# Mutational analysis of a minibinder against a UPF0033 domain protein

The target was a UPF0033 domain-containing protein from Bacillota, and the sequence studied may represent a single domain of it. The binding site comprised a helical surface and an adjoining loop of serine, cysteine and proline.

Target sequence: MKIDTFGTSCPQPVLMTKKALETNPGSVEVIVDNNTSKTNVKKFLTSKGYSVEIETHDDISTIKGLK

Starting minibinder, 87 residues: SLEAAAAKELTFYVLDAVDNKENFDDKKVGRRIARILNRMSLKNAVPAARATFEFLRERGLFSQEFINAVKEAISSEKARAIKKFLQ

Predicted structure:
Amino acid sequence: MKIDTFGTSCPQPVLMTKKALETNPGSVEVIVDNNTSKTNVKKFLTSKGYSVEIETHDDISTIKGLK
Amino acid sequence: SLEAAAAKELTFYVLDAVDNKENFDDKKVGRRIARILNRMSLKNAVPAARATFEFLRERGLFSQEFINAVKEAISSEKARAIKKFLQ
């Protein structure tokens, strides 16, 4: 499951992620373009039981969550 | 930062309110969202309000009672900027 939140701001990245989790995916990938979104998406995925790994290139972060 | 803290509070308050929608108190939630938005800069509060209201509308949680509560508690500065999203 991939969610591209580029160009969006609080609270939209986390709200988009919440909507995508309604299918209860085993893995999810969220693209964010700022530190606030990165921190909040990481917190949200962790609260839902995902293990989170983050890779950042040129201020764009890919947040991978795995159950 | 104070801006990041308000953004975080808005995000997780909205998530909690929607996760407990059987107990969604339109007046209380509207007032609380407005107070959080008041602590944000205008630049950040406008897109945050738009995204939040759309999210609630999609879930049937955007009643006139909610709208009235937001209007009552929101600052004058932000009221003018977000008026079109409160319809």

The binder met this site with helices 1 and 3. All structures and binding outcomes described here were predicted by a model rather than measured. Each variant was built on, and compared with, the best design so far.

## Charged positions on helices 1 and 2

The mutation D19Q replaced the binder's Asp19, which formed salt bridges from helix 1 to target Lys18 and Lys48. The variant was a poorer predicted binder than the starting design and was discarded. It could not be placed reliably on the target, so its contacts were unknown, but a neutral amide probably sacrificed useful attraction to this positively charged patch.

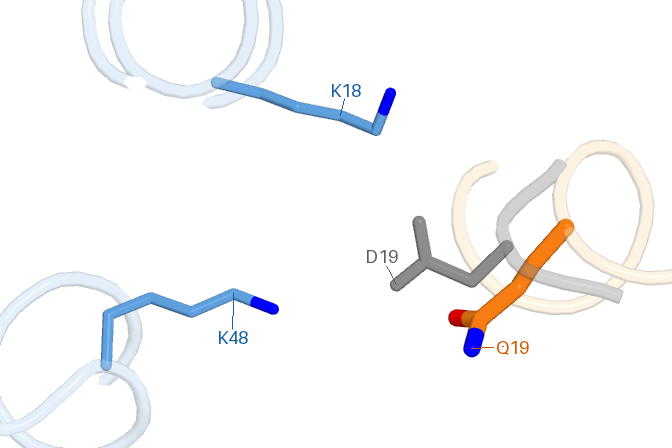
D19Q beside target Lys18 and Lys48, with the old side chain in gray, the new one in orange and target residues in blue. Throughout, dashed lines are the polar contacts of just the one model drawn; only those that persist from model to model count as bonds in the text.

R31E reversed the charge of Arg31, a helix 2 residue with no persistent target contact. This produced a far better predicted binder, which became the best design so far. Glu31 made no lasting contact either. Elsewhere, binder Phe55 gained packing against target Lys19, while binder Leu15 lost contact with target Leu15. These shifts did not readily explain so large a gain, although a less positive binder may have suited the lysine-rich site.

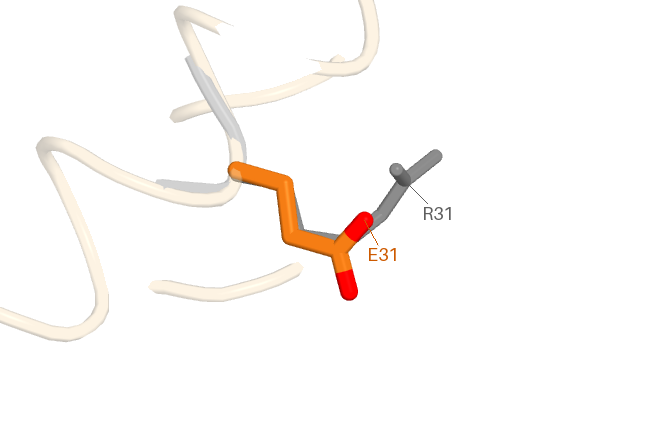
R31E, with no target residue near enough to be drawn.

## Positions facing the target loop

In helix 1, L10Y put tyrosine in place of a leucine that rested against target Pro11. The result was a poorer predicted binder, and leucine was kept. Tyr10 still touched Pro11, and binder Pro47 and Ala48 now packed against target Ser9 and Cys10, respectively. However, binder Ala51 lost contact with target Pro11, as did Asp19 with target Lys48 and Phe55 with target Lys18. The larger ring may have altered how the binder was seated.

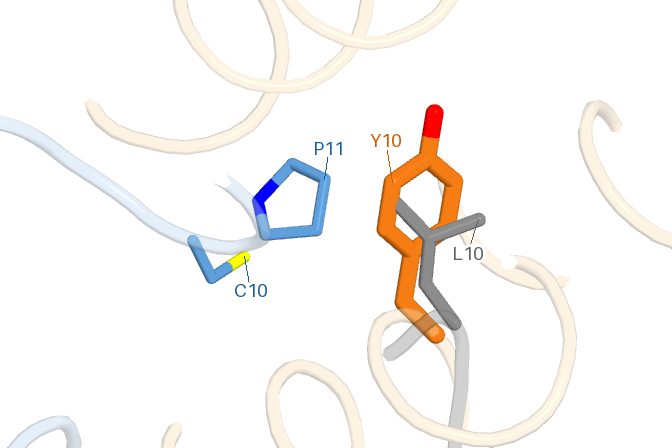
L10Y beside target Cys10 and Pro11.

A48S and S76P were introduced together. Ala48 in helix 3 only grazed target Cys10 and Pro11, and Ser76 in helix 5 had no regular partner on the target. The variant was about as good a predicted binder as the best design so far and was not adopted. Ser48 packed against Cys10 and hydrogen-bonded to its backbone, whereas Pro76 stayed out of the interface. Binder Leu15 and Pro47 gained contacts with target Leu15 and Ser9, but binder Asp19 and Ala51 parted from target Lys48 and Pro11. Gains and losses may have cancelled.

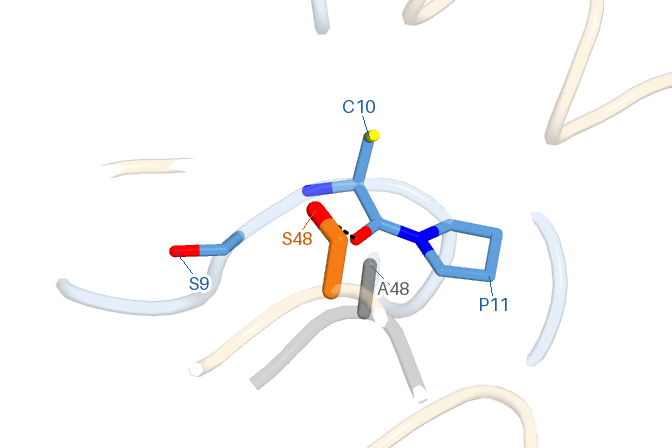
A48S beside target Ser9, Cys10 and Pro11.

Another variant combined L10M with A48D, changing the leucine that lay against target Pro11 and the alanine that brushed Cys10 and Pro11. It was a far poorer predicted binder and was dropped. No dependable arrangement of the complex emerged. A carboxylate close to the loop's backbone could have been costly to bury, but its effect could not be separated from that of the methionine.

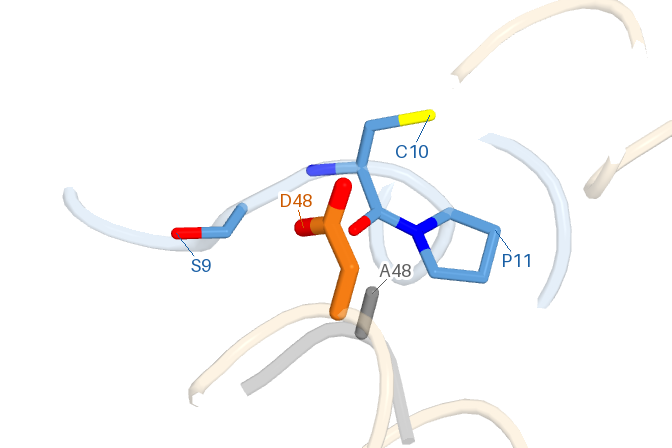
A48D beside target Ser9, Cys10 and Pro11.

## Helix 3 and its surroundings

L56F and R59Q both fell in helix 3, where Leu56 made no sustained target contact and Arg59 formed a salt bridge with target Glu22. Together they gave a better predicted binder and were carried forward with R31E. Neither new side chain consistently touched the target. Binder Val14 gained packing against target Leu15, while binder Leu10 and Ala51 lost contact with target Pro11, and Asp19 with target Lys48. The bridges to Glu22 and Lys48 thus appeared dispensable here, but the contacts did not reveal which mutation helped or why.

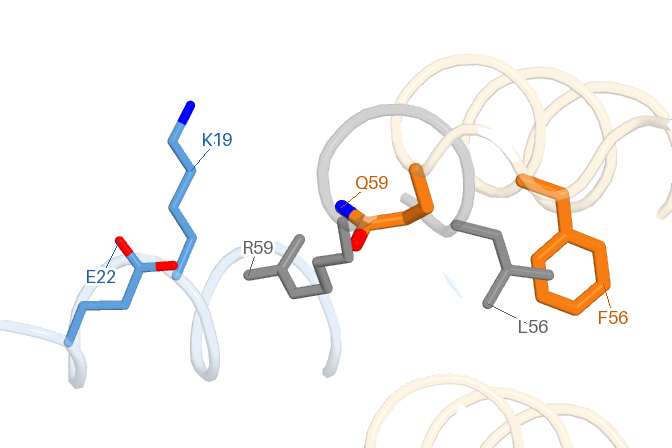
R59Q and L56F, shown with target Lys19 and Glu22.

V14Y and T52I altered the binder's Val14, now against target Leu15, and Thr52, which only skimmed target Pro11. A far poorer predicted binder resulted, and neither mutation was retained. Its position on the target was too uncertain to assign contacts. Either larger side chain might have crowded the interface.

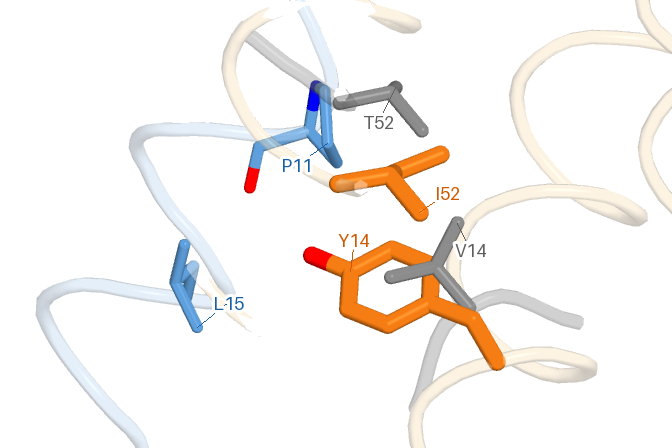
V14Y and T52I beside target Pro11 and Leu15.

A51V enlarged a helix 3 alanine that packed against target Gln12. As a predicted binder, the variant was neither clearly better nor poorer, so alanine remained. Val51 reached both Gln12 and Pro11 of the target, while binder Val14 lost its contact with target Leu15. The position seemed to have room for valine without benefiting from it.

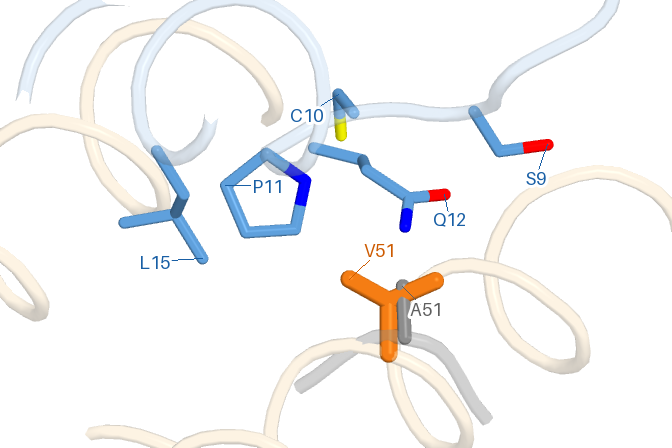
A51V among target Ser9, Cys10, Pro11, Gln12 and Leu15.

## The central face of helix 1

T11V exchanged a hydroxyl for a methyl group on binder Thr11, which sat against target Pro11 and Val14. This made the design a poorer predicted binder, and threonine was kept. Valine preserved those contacts and added target Asn40. Binder Ala51 and Phe55 regained target Pro11 and Lys18, although binder Val14 lost target Leu15. Because valine and threonine are similar in shape, the result suggested that polarity mattered here, though no hydrogen bond from Thr11 to the target was identified.

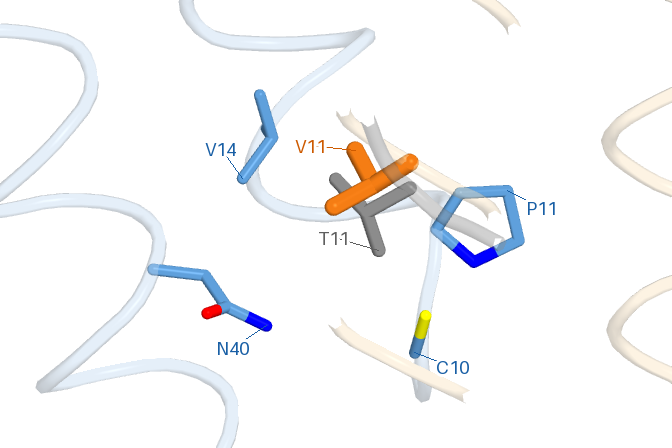
T11V among target Cys10, Pro11, Val14 and Asn40.

At the neighbouring position, F12M replaced a phenylalanine that lay against target Asn40, Lys43 and Phe44. The variant was set aside as a far poorer predicted binder. Met12 held no stable contact with the target. A flexible chain apparently could not substitute for a flat ring, which can pack against both another aromatic group and the aliphatic part of a lysine.

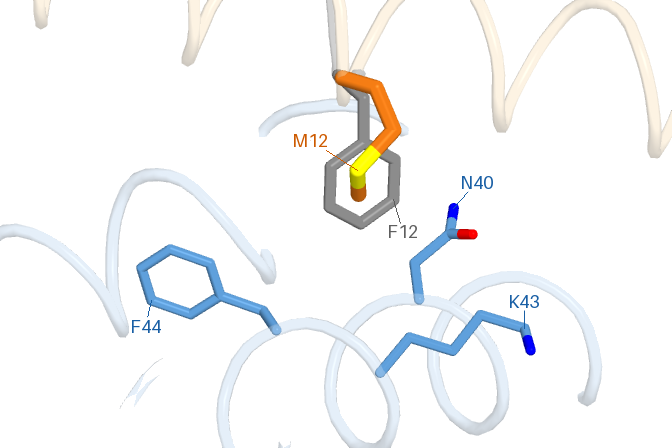
F12M beside target Asn40, Lys43 and Phe44.

T11F placed an aromatic ring where binder Thr11 met target Pro11 and Val14. It yielded a far poorer predicted binder and was not kept. The model found no convincing way to dock this variant, plausibly because phenylalanine was too large for the space. Together with T11V, this suggested that the position was sensitive to both size and polarity.

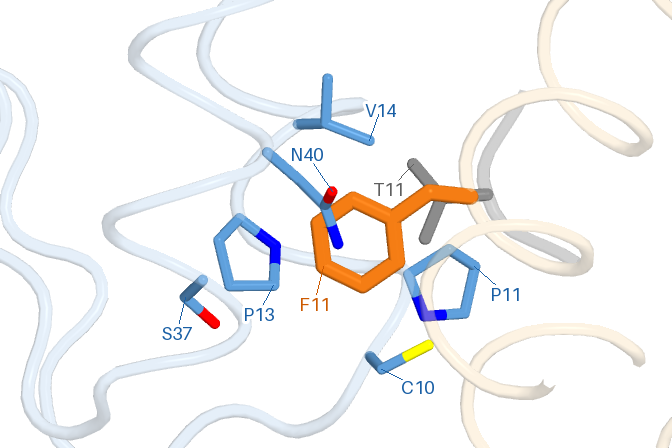
T11F among target Cys10, Pro11, Pro13, Val14, Ser37 and Asn40.

K8Y replaced binder Lys8, which packed against target Asn40 and Lys43 and brought its positive charge close to that of Lys43. With tyrosine, the design was a poorer predicted binder, so lysine stayed. Tyr8 touched Lys43 but no longer Asn40. The packing of the lysine's long, flexible chain may have been worth more than any relief of charge repulsion.

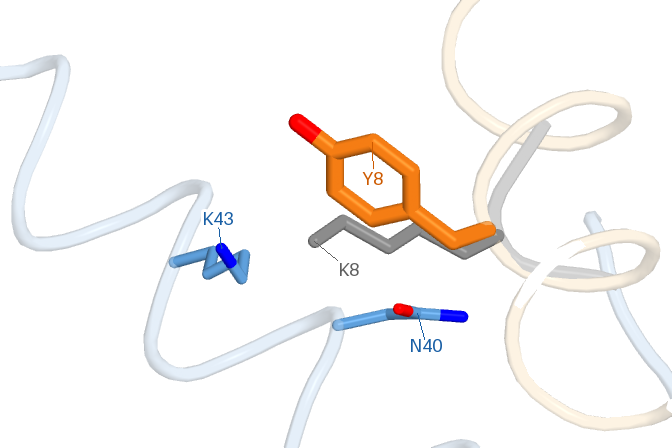
K8Y beside target Asn40 and Lys43.

F12I and F55I exchanged binder phenylalanines for isoleucines. Phe12 had contacted target Asn40, Lys43 and Phe44, while Phe55 in helix 3 had covered target Leu15. The combination was a far poorer predicted binder and was rejected. No trustworthy binding geometry was obtained. The shorter, branched side chains probably failed to fill the space left by the rings, although the contribution of Phe55 was not isolated.

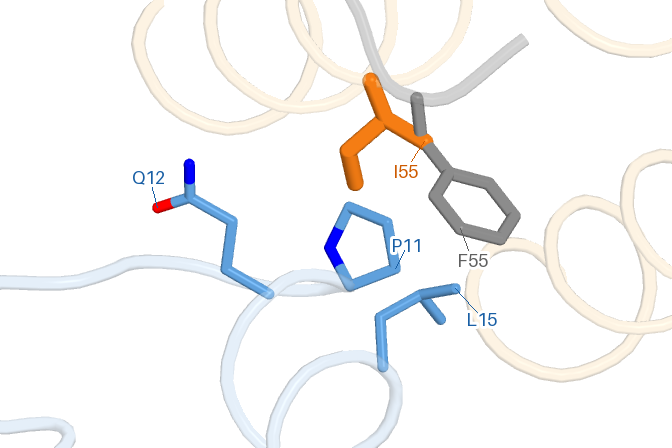
F55I beside target Pro11, Gln12 and Leu15.

## Around target Cys10

M40L changed a methionine in a binder loop that made only glancing contact with target Cys10. The variant was a comparable predicted binder and did not displace the best design so far. Leu40 had no consistent target contact, and binder Val14 lost its packing against target Leu15. The methionine's light touch seemed to contribute little.

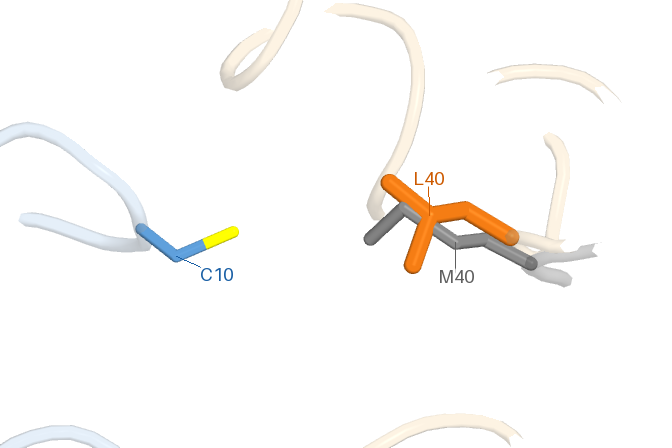
M40L beside target Cys10.

A48S was then made alone, in a background where binder Ala48 packed against target Cys10. It gave a better predicted binder and was retained. Ser48 preserved the packing and added a hydrogen bond to the Cys10 backbone. As no other contacts changed, this bond was the likely source of the gain. The earlier neutral result with serine could have reflected either the accompanying S76P or the absence of L56F and R59Q.

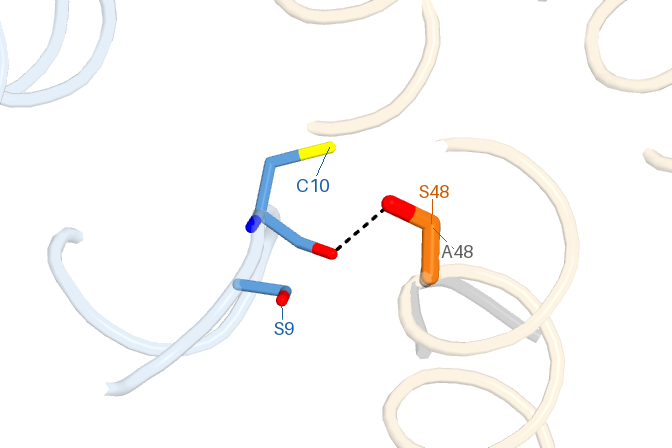
A48S beside target Ser9 and Cys10.

## The target surface from Thr36 to Phe44

A4S was paired with F12M in helix 1, where Ala4 lightly touched target Thr36 and Phe12 rested on target Asn40, Lys43 and Phe44. The pair produced a far poorer predicted binder and was discarded. Ser4 remained in marginal contact with Thr36, Met12 failed to engage the target steadily, and binder Lys8 lost target Asn40. Since F12M alone had caused a large decline, removal of the ring was the probable cause.

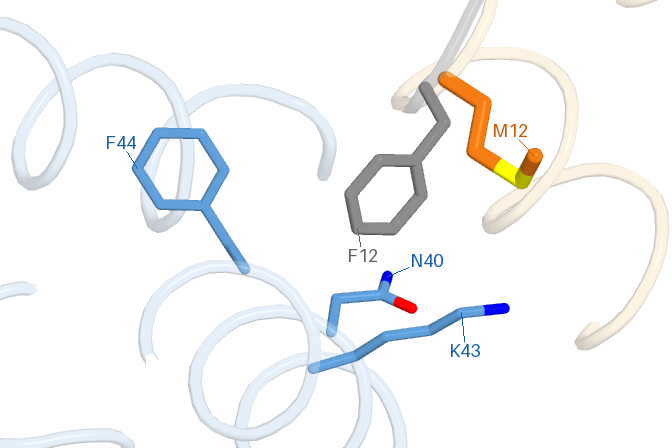
F12M shown with target Asn40, Lys43 and Phe44.

## The interface as a whole

The best design overall carried R31E, A48S, L56F and R59Q. It was a far better predicted binder than the starting design, and its interface was modelled with confidence.

Final sequence: SLEAAAAKELTFYVLDAVDNKENFDDKKVGERIARILNRMSLKNAVPSARATFEFFREQGLFSQEFINAVKEAISSEKARAIKKFLQ

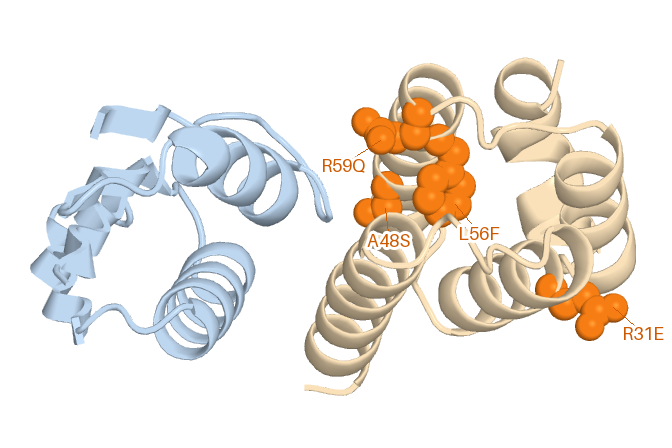
The final complex, with the target in pale blue, the binder in pale orange and side chains that differ from the start as orange spheres.

The predictions favored an interface centred on binder helix 1. It had an aromatic ring at position 12 against target Asn40, Lys43 and Phe44, and a small, polar threonine at position 11 against target Pro11 and Val14. Lysine was preferred to tyrosine at position 8, and aspartate to glutamine at position 19, opposite target Lys18. On helix 3, the predictions favored serine at position 48, where its hydroxyl could reach the backbone of target Cys10. Binder Leu15 packed against target Lys18 and Phe44, and binder Val14 and Phe55 against target Leu15, although none of these positions was mutated alone.

Outside the direct contacts, both other accepted variants removed an arginine, which hinted at a preference for a less positive binder. The predictions argued against large aromatic residues at binder positions 8, 10 and 11, against neutralizing Asp19, and against losing either the hydroxyl of Thr11 or the ring of Phe12.